# Substitutions in an antibody Fv against a Streptomyces crystallin-like protein

The surface that the binder covered consisted mostly of loops, with a few strand residues alongside, and mixed charged groups with aromatic and aliphatic side chains. It belonged to a Streptomyces killer toxin-like beta/gamma crystallin domain-containing protein. Nothing here was measured: all structures and outcomes were predicted.

Target sequence: MKLSHRARLSGLVTALTAVTILAGTAAPAQAINRVDCAGRTDFFSVHNDGELCFANAGYTDVAIYGVRLVSAGNNSGEFAMLRTVNAPVQSVAFSKYNTIAPDWGQAPFHKVSSIKIF

Starting Fv: VH: EVQLVESGAEVKKPGSSVKVSCKASGGTSDYLAVTWVRQAPGQGLEWVGGFILVLRKANYAQKFQGRVTITADESTSTAYMELTSLTSEDTAVYYCARSPKDNPHLFDPWGQGTLVTVSS VL: DIQLTQSPSSLSASVGDRVTITCQASQDIGDKLNWYQQKPGKAPNLLIYDADSLHTGVPSRFRGSGSGTDFTFTISSLQPEDIATYYCQQLFSYPWTFGQGTRLEIK

Modelled complex:
Amino acid sequence: MKLSHRARLSGLVTALTAVTILAGTAAPAQAINRVDCAGRTDFFSVHNDGELCFANAGYTDVAIYGVRLVSAGNNSGEFAMLRTVNAPVQSVAFSKYNTIAPDWGQAPFHKVSSIKIF
Amino acid sequence: EVQLVESGAEVKKPGSSVKVSCKASGGTSDYLAVTWVRQAPGQGLEWVGGFILVLRKANYAQKFQGRVTITADESTSTAYMELTSLTSEDTAVYYCARSPKDNPHLFDPWGQGTLVTVSS
Amino acid sequence: DIQLTQSPSSLSASVGDRVTITCQASQDIGDKLNWYQQKPGKAPNLLIYDADSLHTGVPSRFRGSGSGTDFTFTISSLQPEDIATYYCQQLFSYPWTFGQGTRLEIK
Repeated sequence: MKLSHRARLSGLVTALTAVTILAGTAAPAQAINRVDCAGRTDFFSVHNDGELCFANAGYTDVAIYGVRLVSAGNNSGEFAMLRTVNAPVQSVAFSKYNTIAPDWGQAPFHKVSSIKIF
Repeated sequence: EVQLVESGAEVKKPGSSVKVSCKASGGTSDYLAVTWVRQAPGQGLEWVGGFILVLRKANYAQKFQGRVTITADESTSTAYMELTSLTSEDTAVYYCARSPKDNPHLFDPWGQGTLVTVSS
Repeated sequence: DIQLTQSPSSLSASVGDRVTITCQASQDIGDKLNWYQQKPGKAPNLLIYDADSLHTGVPSRFRGSGSGTDFTFTISSLQPEDIATYYCQQLFSYPWTFGQGTRLEIK
């Protein structure tokens, strides 16, 4: 069983904006890009009142608020989020077709702040 | 462990509407999506549409767009499919199925099916 | 819409035979294909998801393979209880269409 329940993870805080973009310019990396979801279910997607789909491996900073569902699609990786406005940043790993959502009756996740697709 | 029980068979006249229910029992109500699939007598399976619970968002096959509404009531663990403007071509068994949060494509369990007969 | 074409439409086989059913998609769908068994008067029953993953509780004689446009479903040693109609379904994009079905009978 990939995730045994609600795709909810208690994560470790991964918190250093002090470790910035200057960790070095590596070899050319394929960039994550936004795509039209087009009825596809294999993209990594983030759902608030809208739906945002992402293609390709790589890393990107984002600012997506009020998140009701994160769907891995045909991807593995991790994303960073703030559960509430004042919460520490939390890293959440995902595997192929995992979904991550607030428990029933709980508020949407405040913010998804970065996405990394392997 | 979770069982889906659908509402009983219905006989309807052309132009009317039907609302089929799909109630979960024997398990948690924590699931990602419900889907509706129909099967006309002697025919294959046809996807009608689905509903993602946490998003309260439905997707429908285009041939049903405008005539079908799929909803869910979390407090009773029941999903509904309403089909309007019925014709004899809507005569079919209507099945519901659910998928878990960790695999949105893993449709198990299934309801027993609801026969809807549309005749003059 | 993505069309799925199953082959054959029907077949008869003897107990113990290897049975092969194919499903061809009208476009590349990756591995987003499920296989179902449906016995007369019953709901569909999931056997294989994501082309080759055996669902919990399904006998190991059932196997799926393939990716892209060409998919294969195999019963390694046919049993009497395998009399059913078998369907493929794509879950790559909406609408989540089914193949036309393959009716399997025992000689």

The prefixes H: and L: mark the binder's heavy and light chains, and unprefixed residues belong to the target. Numbering is sequential along each chain.

In the starting model, CDR-L3 lay along the loop from G39 to D42. CDR-L1 and CDR-H3 met at Y97, CDR-H2 covered the strand residues H47, R68 and L69, and the heavy-chain framework reached W104. Each trial modified the running best, initially this design.

## Trial 1: H:P104V

H:P104V replaced a CDR-H3 proline that rested against Y97. The model expected binding to fall. The variant could not be placed reliably on the target, so its contacts were unknown. Proline restricts the backbone, and valine may have left the loop less well shaped for Y97.

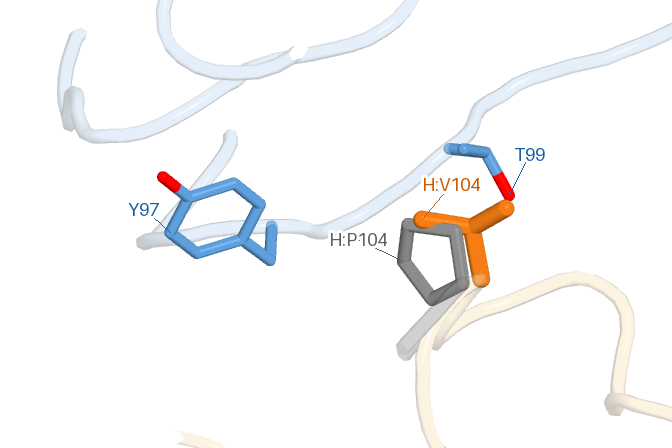
H:P104V is shown with target Y97 and T99, the old side chain in gray, the new one in orange and the target residues in blue. Only one of the repeated predictions is pictured each time, with dashes for its possible hydrogen bonds; the text counts only contacts that most of the models share.

## Trial 2: L:F92L

L:F92 in CDR-L3 lay against R40 and D42 and formed a main-chain hydrogen bond with T41. Where L:F92L was made, predicted affinity slipped. No dependable binding geometry emerged, although a flat ring plausibly suited the face of the arginine better than a branched side chain.

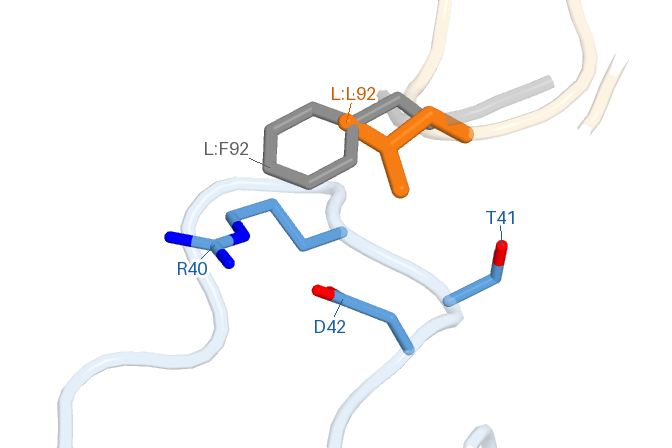
L:F92L is shown with target R40, T41 and D42.

## Trial 3: H:I52L + H:V54I

H:I52L + H:V54I altered CDR-H2, where H:I52 grazed L69 and H:V54 lightly touched R68, L69 and A101. The variant's modelled grip was looser than before. Its position on the target was uncertain, and the loss could not be assigned to either substitution.

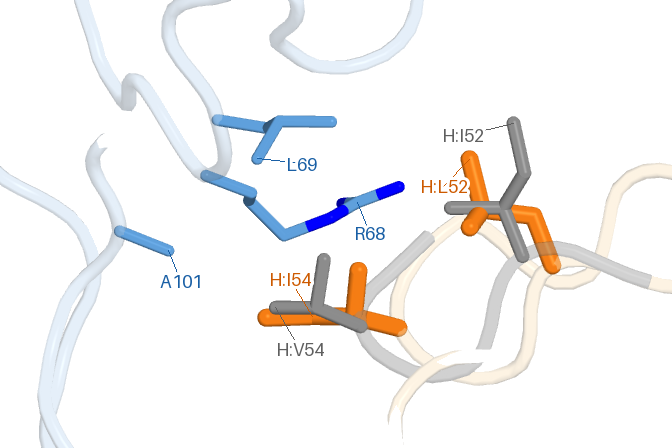
H:I52L and H:V54I are shown with target R68, L69 and A101.

## Trial 4: H:D30Y

H:D30Y put an aromatic ring in place of a CDR-H1 aspartate that had no consistent target contact. Predicted binding deteriorated relative to the running best. The model settled on no trustworthy arrangement, so contacts offered no explanation.

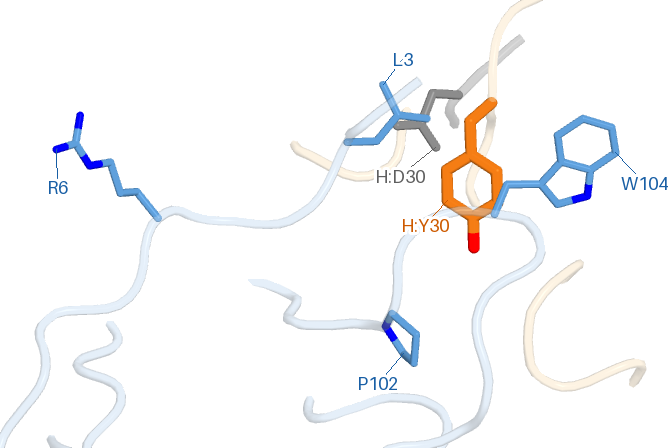
H:D30Y is shown with target L3, R6, P102 and W104.

## Trial 5: H:P104V + L:Y49F

H:P104V + L:Y49F combined replacement of the proline beside Y97 with removal of a hydroxyl from a framework tyrosine that lacked steady target contact. The model expected binding to weaken, and again gave no reliable complex. H:P104V had also lost ground alone, so the effect of L:Y49F remained unclear.

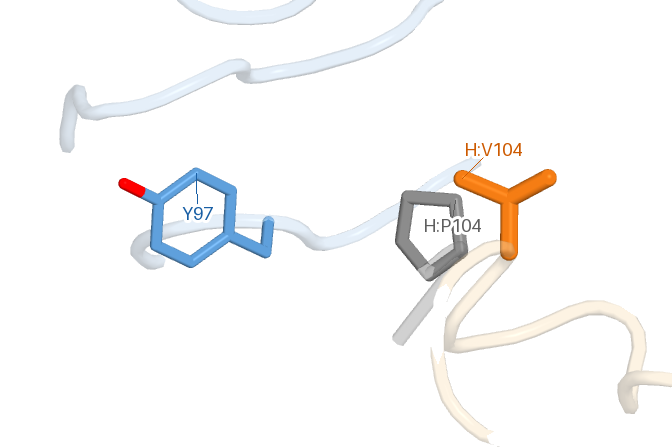
H:P104V is shown with target Y97.

## Trial 6: H:K101Y

H:K101 in CDR-H3 was linked to T99 by a hydrogen bond involving the backbone. With H:K101Y, computed affinity declined. The binding geometry was unresolved, but a bulky ring may have been harder to accommodate than the flexible lysine. The starting design remained the running best.

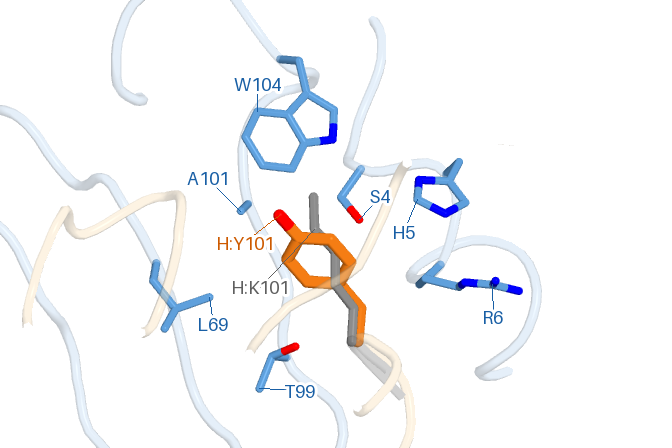
H:K101Y is shown with target L69, T99, A101 and W104 among the surrounding residues.

## Trial 7: L:K32L

L:K32L exchanged a CDR-L1 lysine lying against Y97 for a shorter, uncharged side chain. The variant's predicted grip was far tighter than before, and it became the running best.

The leucine touched both D42 and Y97. L:D31 gained a hydrogen bond and close contact with Y97, and L:D50 also came up against it. Leucine probably offered the ring a better nonpolar surface and avoided the cost of partly burying a charge, letting its neighbors close around the tyrosine.

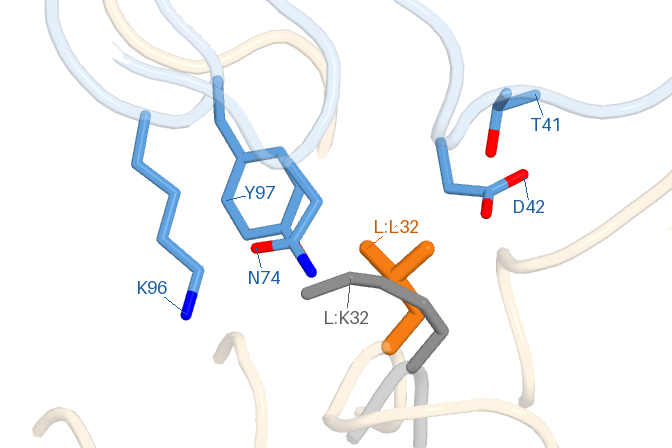
L:K32L is shown with target T41, D42, N74, K96 and Y97.

## Trial 8: H:P104I + L:L32I

H:P104I + L:L32I changed both sides of the Y97 site. In the running best, H:P104 contacted Y97 and T99, while L:L32 contacted D42 and Y97. Modelled binding deteriorated, and neither substitution was kept.

L:I32 retained the leucine's partners, but H:I104 only brushed Y97 and no longer reached T99. Elsewhere, H:L32 met T99 and H:L53 met W104. The poorer contact at H:104 agreed with the valine trials in suggesting a preference for proline, although L:L32I could also have contributed.

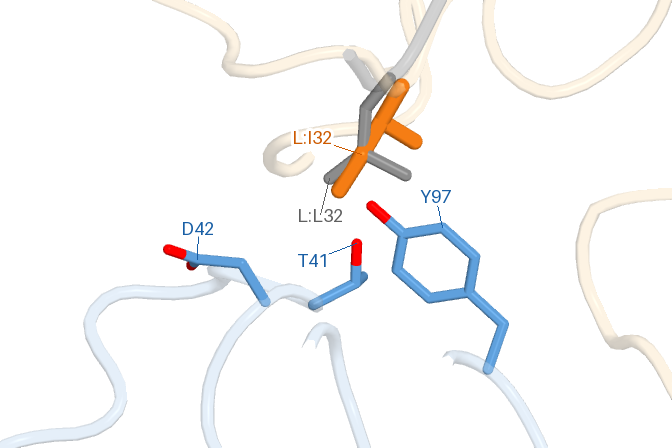
L:L32I is shown with target T41, D42 and Y97.

## Trial 9: L:F92W

L:F92W enlarged the ring that lay against R40 and D42, at a position anchored to T41 through backbone hydrogen bonding. The model expected binding to fall sharply, and phenylalanine stayed.

The tryptophan kept all those local interactions, and the losses appeared elsewhere. H:V54 left A101, L:D31 no longer lay against Y97, and H:K101 lost its main-chain pairing with T99. The larger ring may have shifted the whole Fv, showing how a substitution could preserve its own contacts while disturbing distant ones.

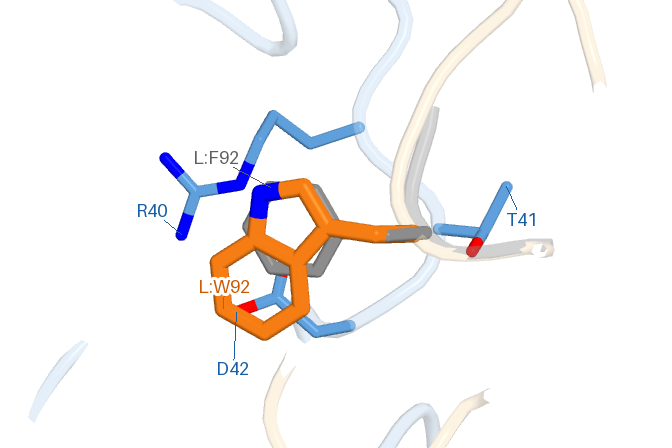
L:F92W is shown with target R40, T41 and D42.

## Trial 10: L:L32Q

L:L32Q placed a polar amide where leucine touched D42 and Y97. Predicted affinity slipped, so leucine was retained.

The glutamine stayed against Y97 and hydrogen-bonded to it, but lost D42. H:L32 gained contact with T99, whereas H:P104 lost it and L:D31 no longer rested on Y97. The new hydrogen bond apparently did not compensate for the poorer packing. Like lysine, glutamine seemed less suited to this site than the nonpolar leucine.

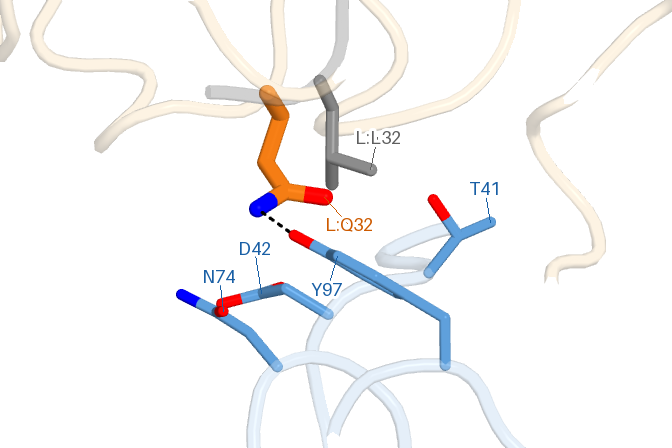
L:L32Q is shown with target T41, D42, N74 and Y97.

## Trial 11: H:L55I + L:F92H

H:L55I + L:F92H changed the CDR-H2 leucine covering H47, R68 and L69, together with the CDR-L3 phenylalanine beside R40 and D42. The variant's modelled grip was tighter than before, and both substitutions entered the running best.

H:I55 contacted H47 and L69. L:H92 preserved the phenylalanine's packing and its bonding to T41, and added hydrogen bonds to R40 and D42. A compact, polar ring plausibly suited this charged loop better than leucine, phenylalanine or tryptophan. Neither substitution was tested alone, however, so the gain belonged to the pair.

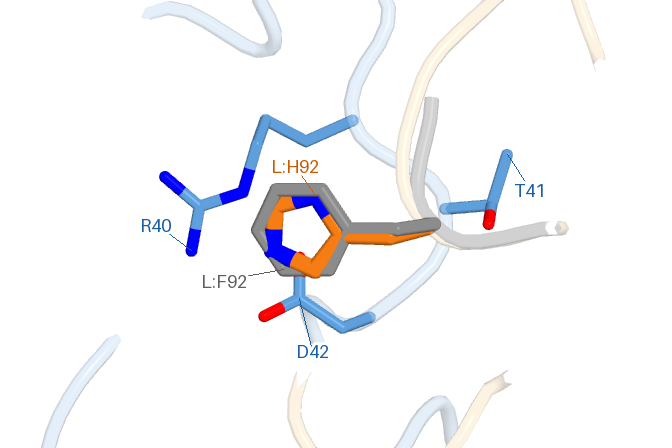
L:F92H is shown with target R40, T41 and D42.

## Trial 12: H:K101Q

H:K101Q removed the charge from the CDR-H3 residue that hydrogen-bonded to T99. Predicted binding held roughly steady, and the running best kept its lysine.

Glutamine retained a backbone hydrogen bond to T99, although the direct pairing of the main chains disappeared. The positive charge therefore seemed dispensable. Given the tyrosine result, a slender, flexible side chain may have mattered more.

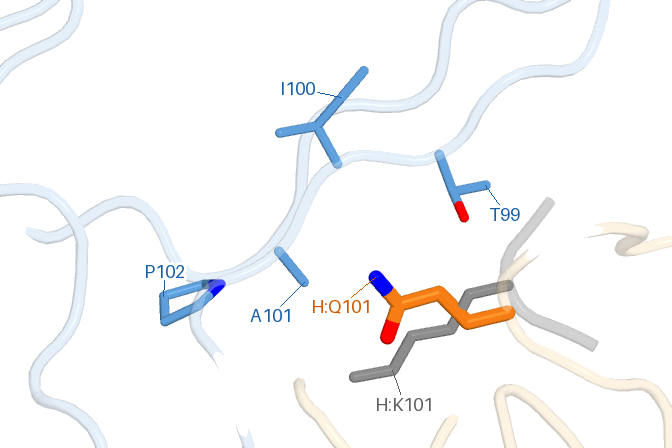
H:K101Q is shown with target T99, I100, A101 and P102.

## Trial 13: L:W96F

L:W96F reduced the size of the CDR-L3 ring that rested against T41. The model expected binding to rise, and the variant became the running best.

Phenylalanine still touched T41. Meanwhile, L:L32 lost contact with D42, L:Y94 lost contact with T41, and L:H92 lost its hydrogen bond to R40. These changes did not explain the gain, although the smaller ring may have fitted with less strain.

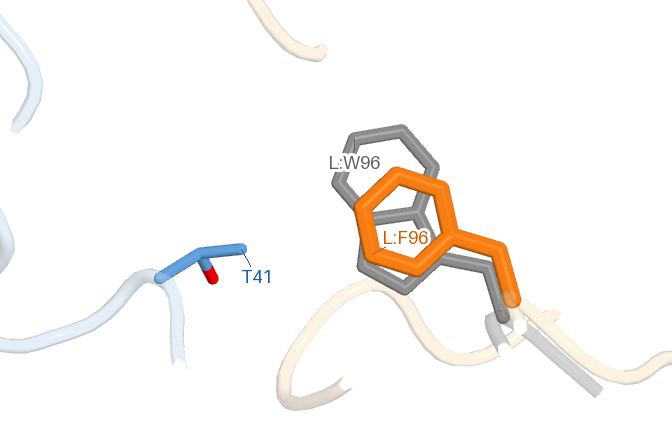
L:W96F is shown with target T41.

## Trial 14: H:S29I

H:S29I introduced a hydrophobic side chain in place of a CDR-H1 serine with no persistent target contact. Computed affinity was essentially preserved, and the substitution was not carried forward. The isoleucine reached W104, but this added contact, perhaps too peripheral, brought no clear benefit.

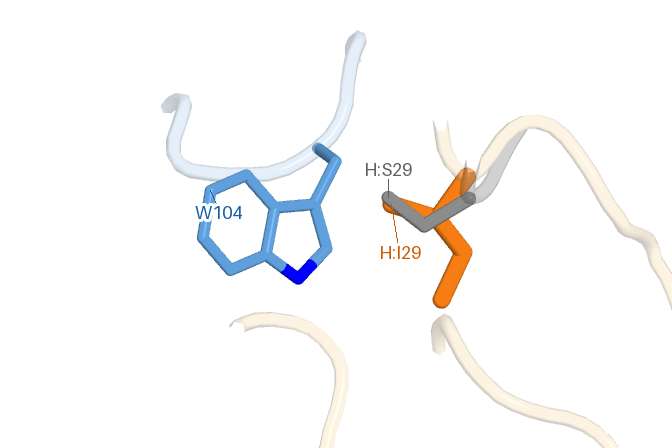
H:S29I is shown with target W104.

## Trial 15: L:F96I

L:F96I replaced the ring against T41 with a branched aliphatic side chain. The variant's predicted grip was looser than before, and phenylalanine remained.

Isoleucine made no steady contact with the target, and L:D31 no longer lay against Y97. L:H92 regained its hydrogen bond to R40 and H:K101 its main-chain pairing with T99, evidently without making up the loss. Phenylalanine seemed to strike a balance, reaching T41 without the bulk of tryptophan.

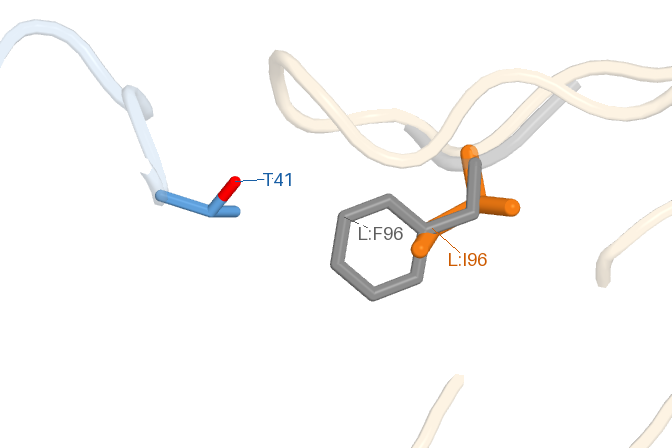
L:F96I is shown with target T41.

## The final design

The best design overall came from trial 13 and carried H:L55I + L:K32L + L:F92H + L:W96F. It was predicted to bind far better than the start, with a confidently modelled interface.

Final Fv: VH: EVQLVESGAEVKKPGSSVKVSCKASGGTSDYLAVTWVRQAPGQGLEWVGGFILVIRKANYAQKFQGRVTITADESTSTAYMELTSLTSEDTAVYYCARSPKDNPHLFDPWGQGTLVTVSS VL: DIQLTQSPSSLSASVGDRVTITCQASQDIGDLLNWYQQKPGKAPNLLIYDADSLHTGVPSRFRGSGSGTDFTFTISSLQPEDIATYYCQQLHSYPFTFGQGTRLEIK

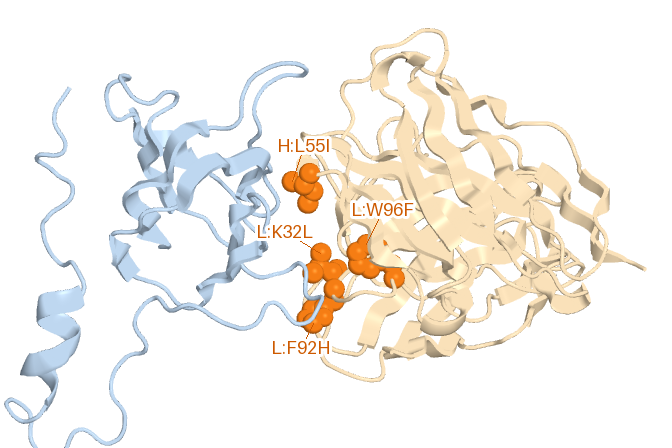
The whole final complex is shown with the target in pale blue, the binder in pale orange and the side chains that differ from the start as orange spheres.

## What this target wants from a binder

The predictions favored enclosing Y97, with a nonpolar leucine at L:32 and proline at H:104, supported by L:D31, L:D50 and H:H105. Lysine or glutamine at L:32 fared worse, as did every variant lacking the proline.

Along the loop from G39 to D42, they favored backbone hydrogen bonding through L:91, L:92 and L:94, with rings of moderate size. Phenylalanine suited L:96, and histidine suited L:92, at least alongside H:L55I. Tryptophan and branched aliphatic residues were less favorable at both positions.

On the strands, the favored design covered L69 with the aliphatic H:L32, H:V54 and H:I55, the last also contacting H47 and R68. Salt bridges from H:K57 to E51 and from L:D31 to K96 were present but not tested directly. Beside T99, H:101 accepted lysine or glutamine, whereas tyrosine there or at H:30 lowered predicted binding. Throughout, the predictions favored a good fit across the whole interface over the simple addition of bulk or contacts.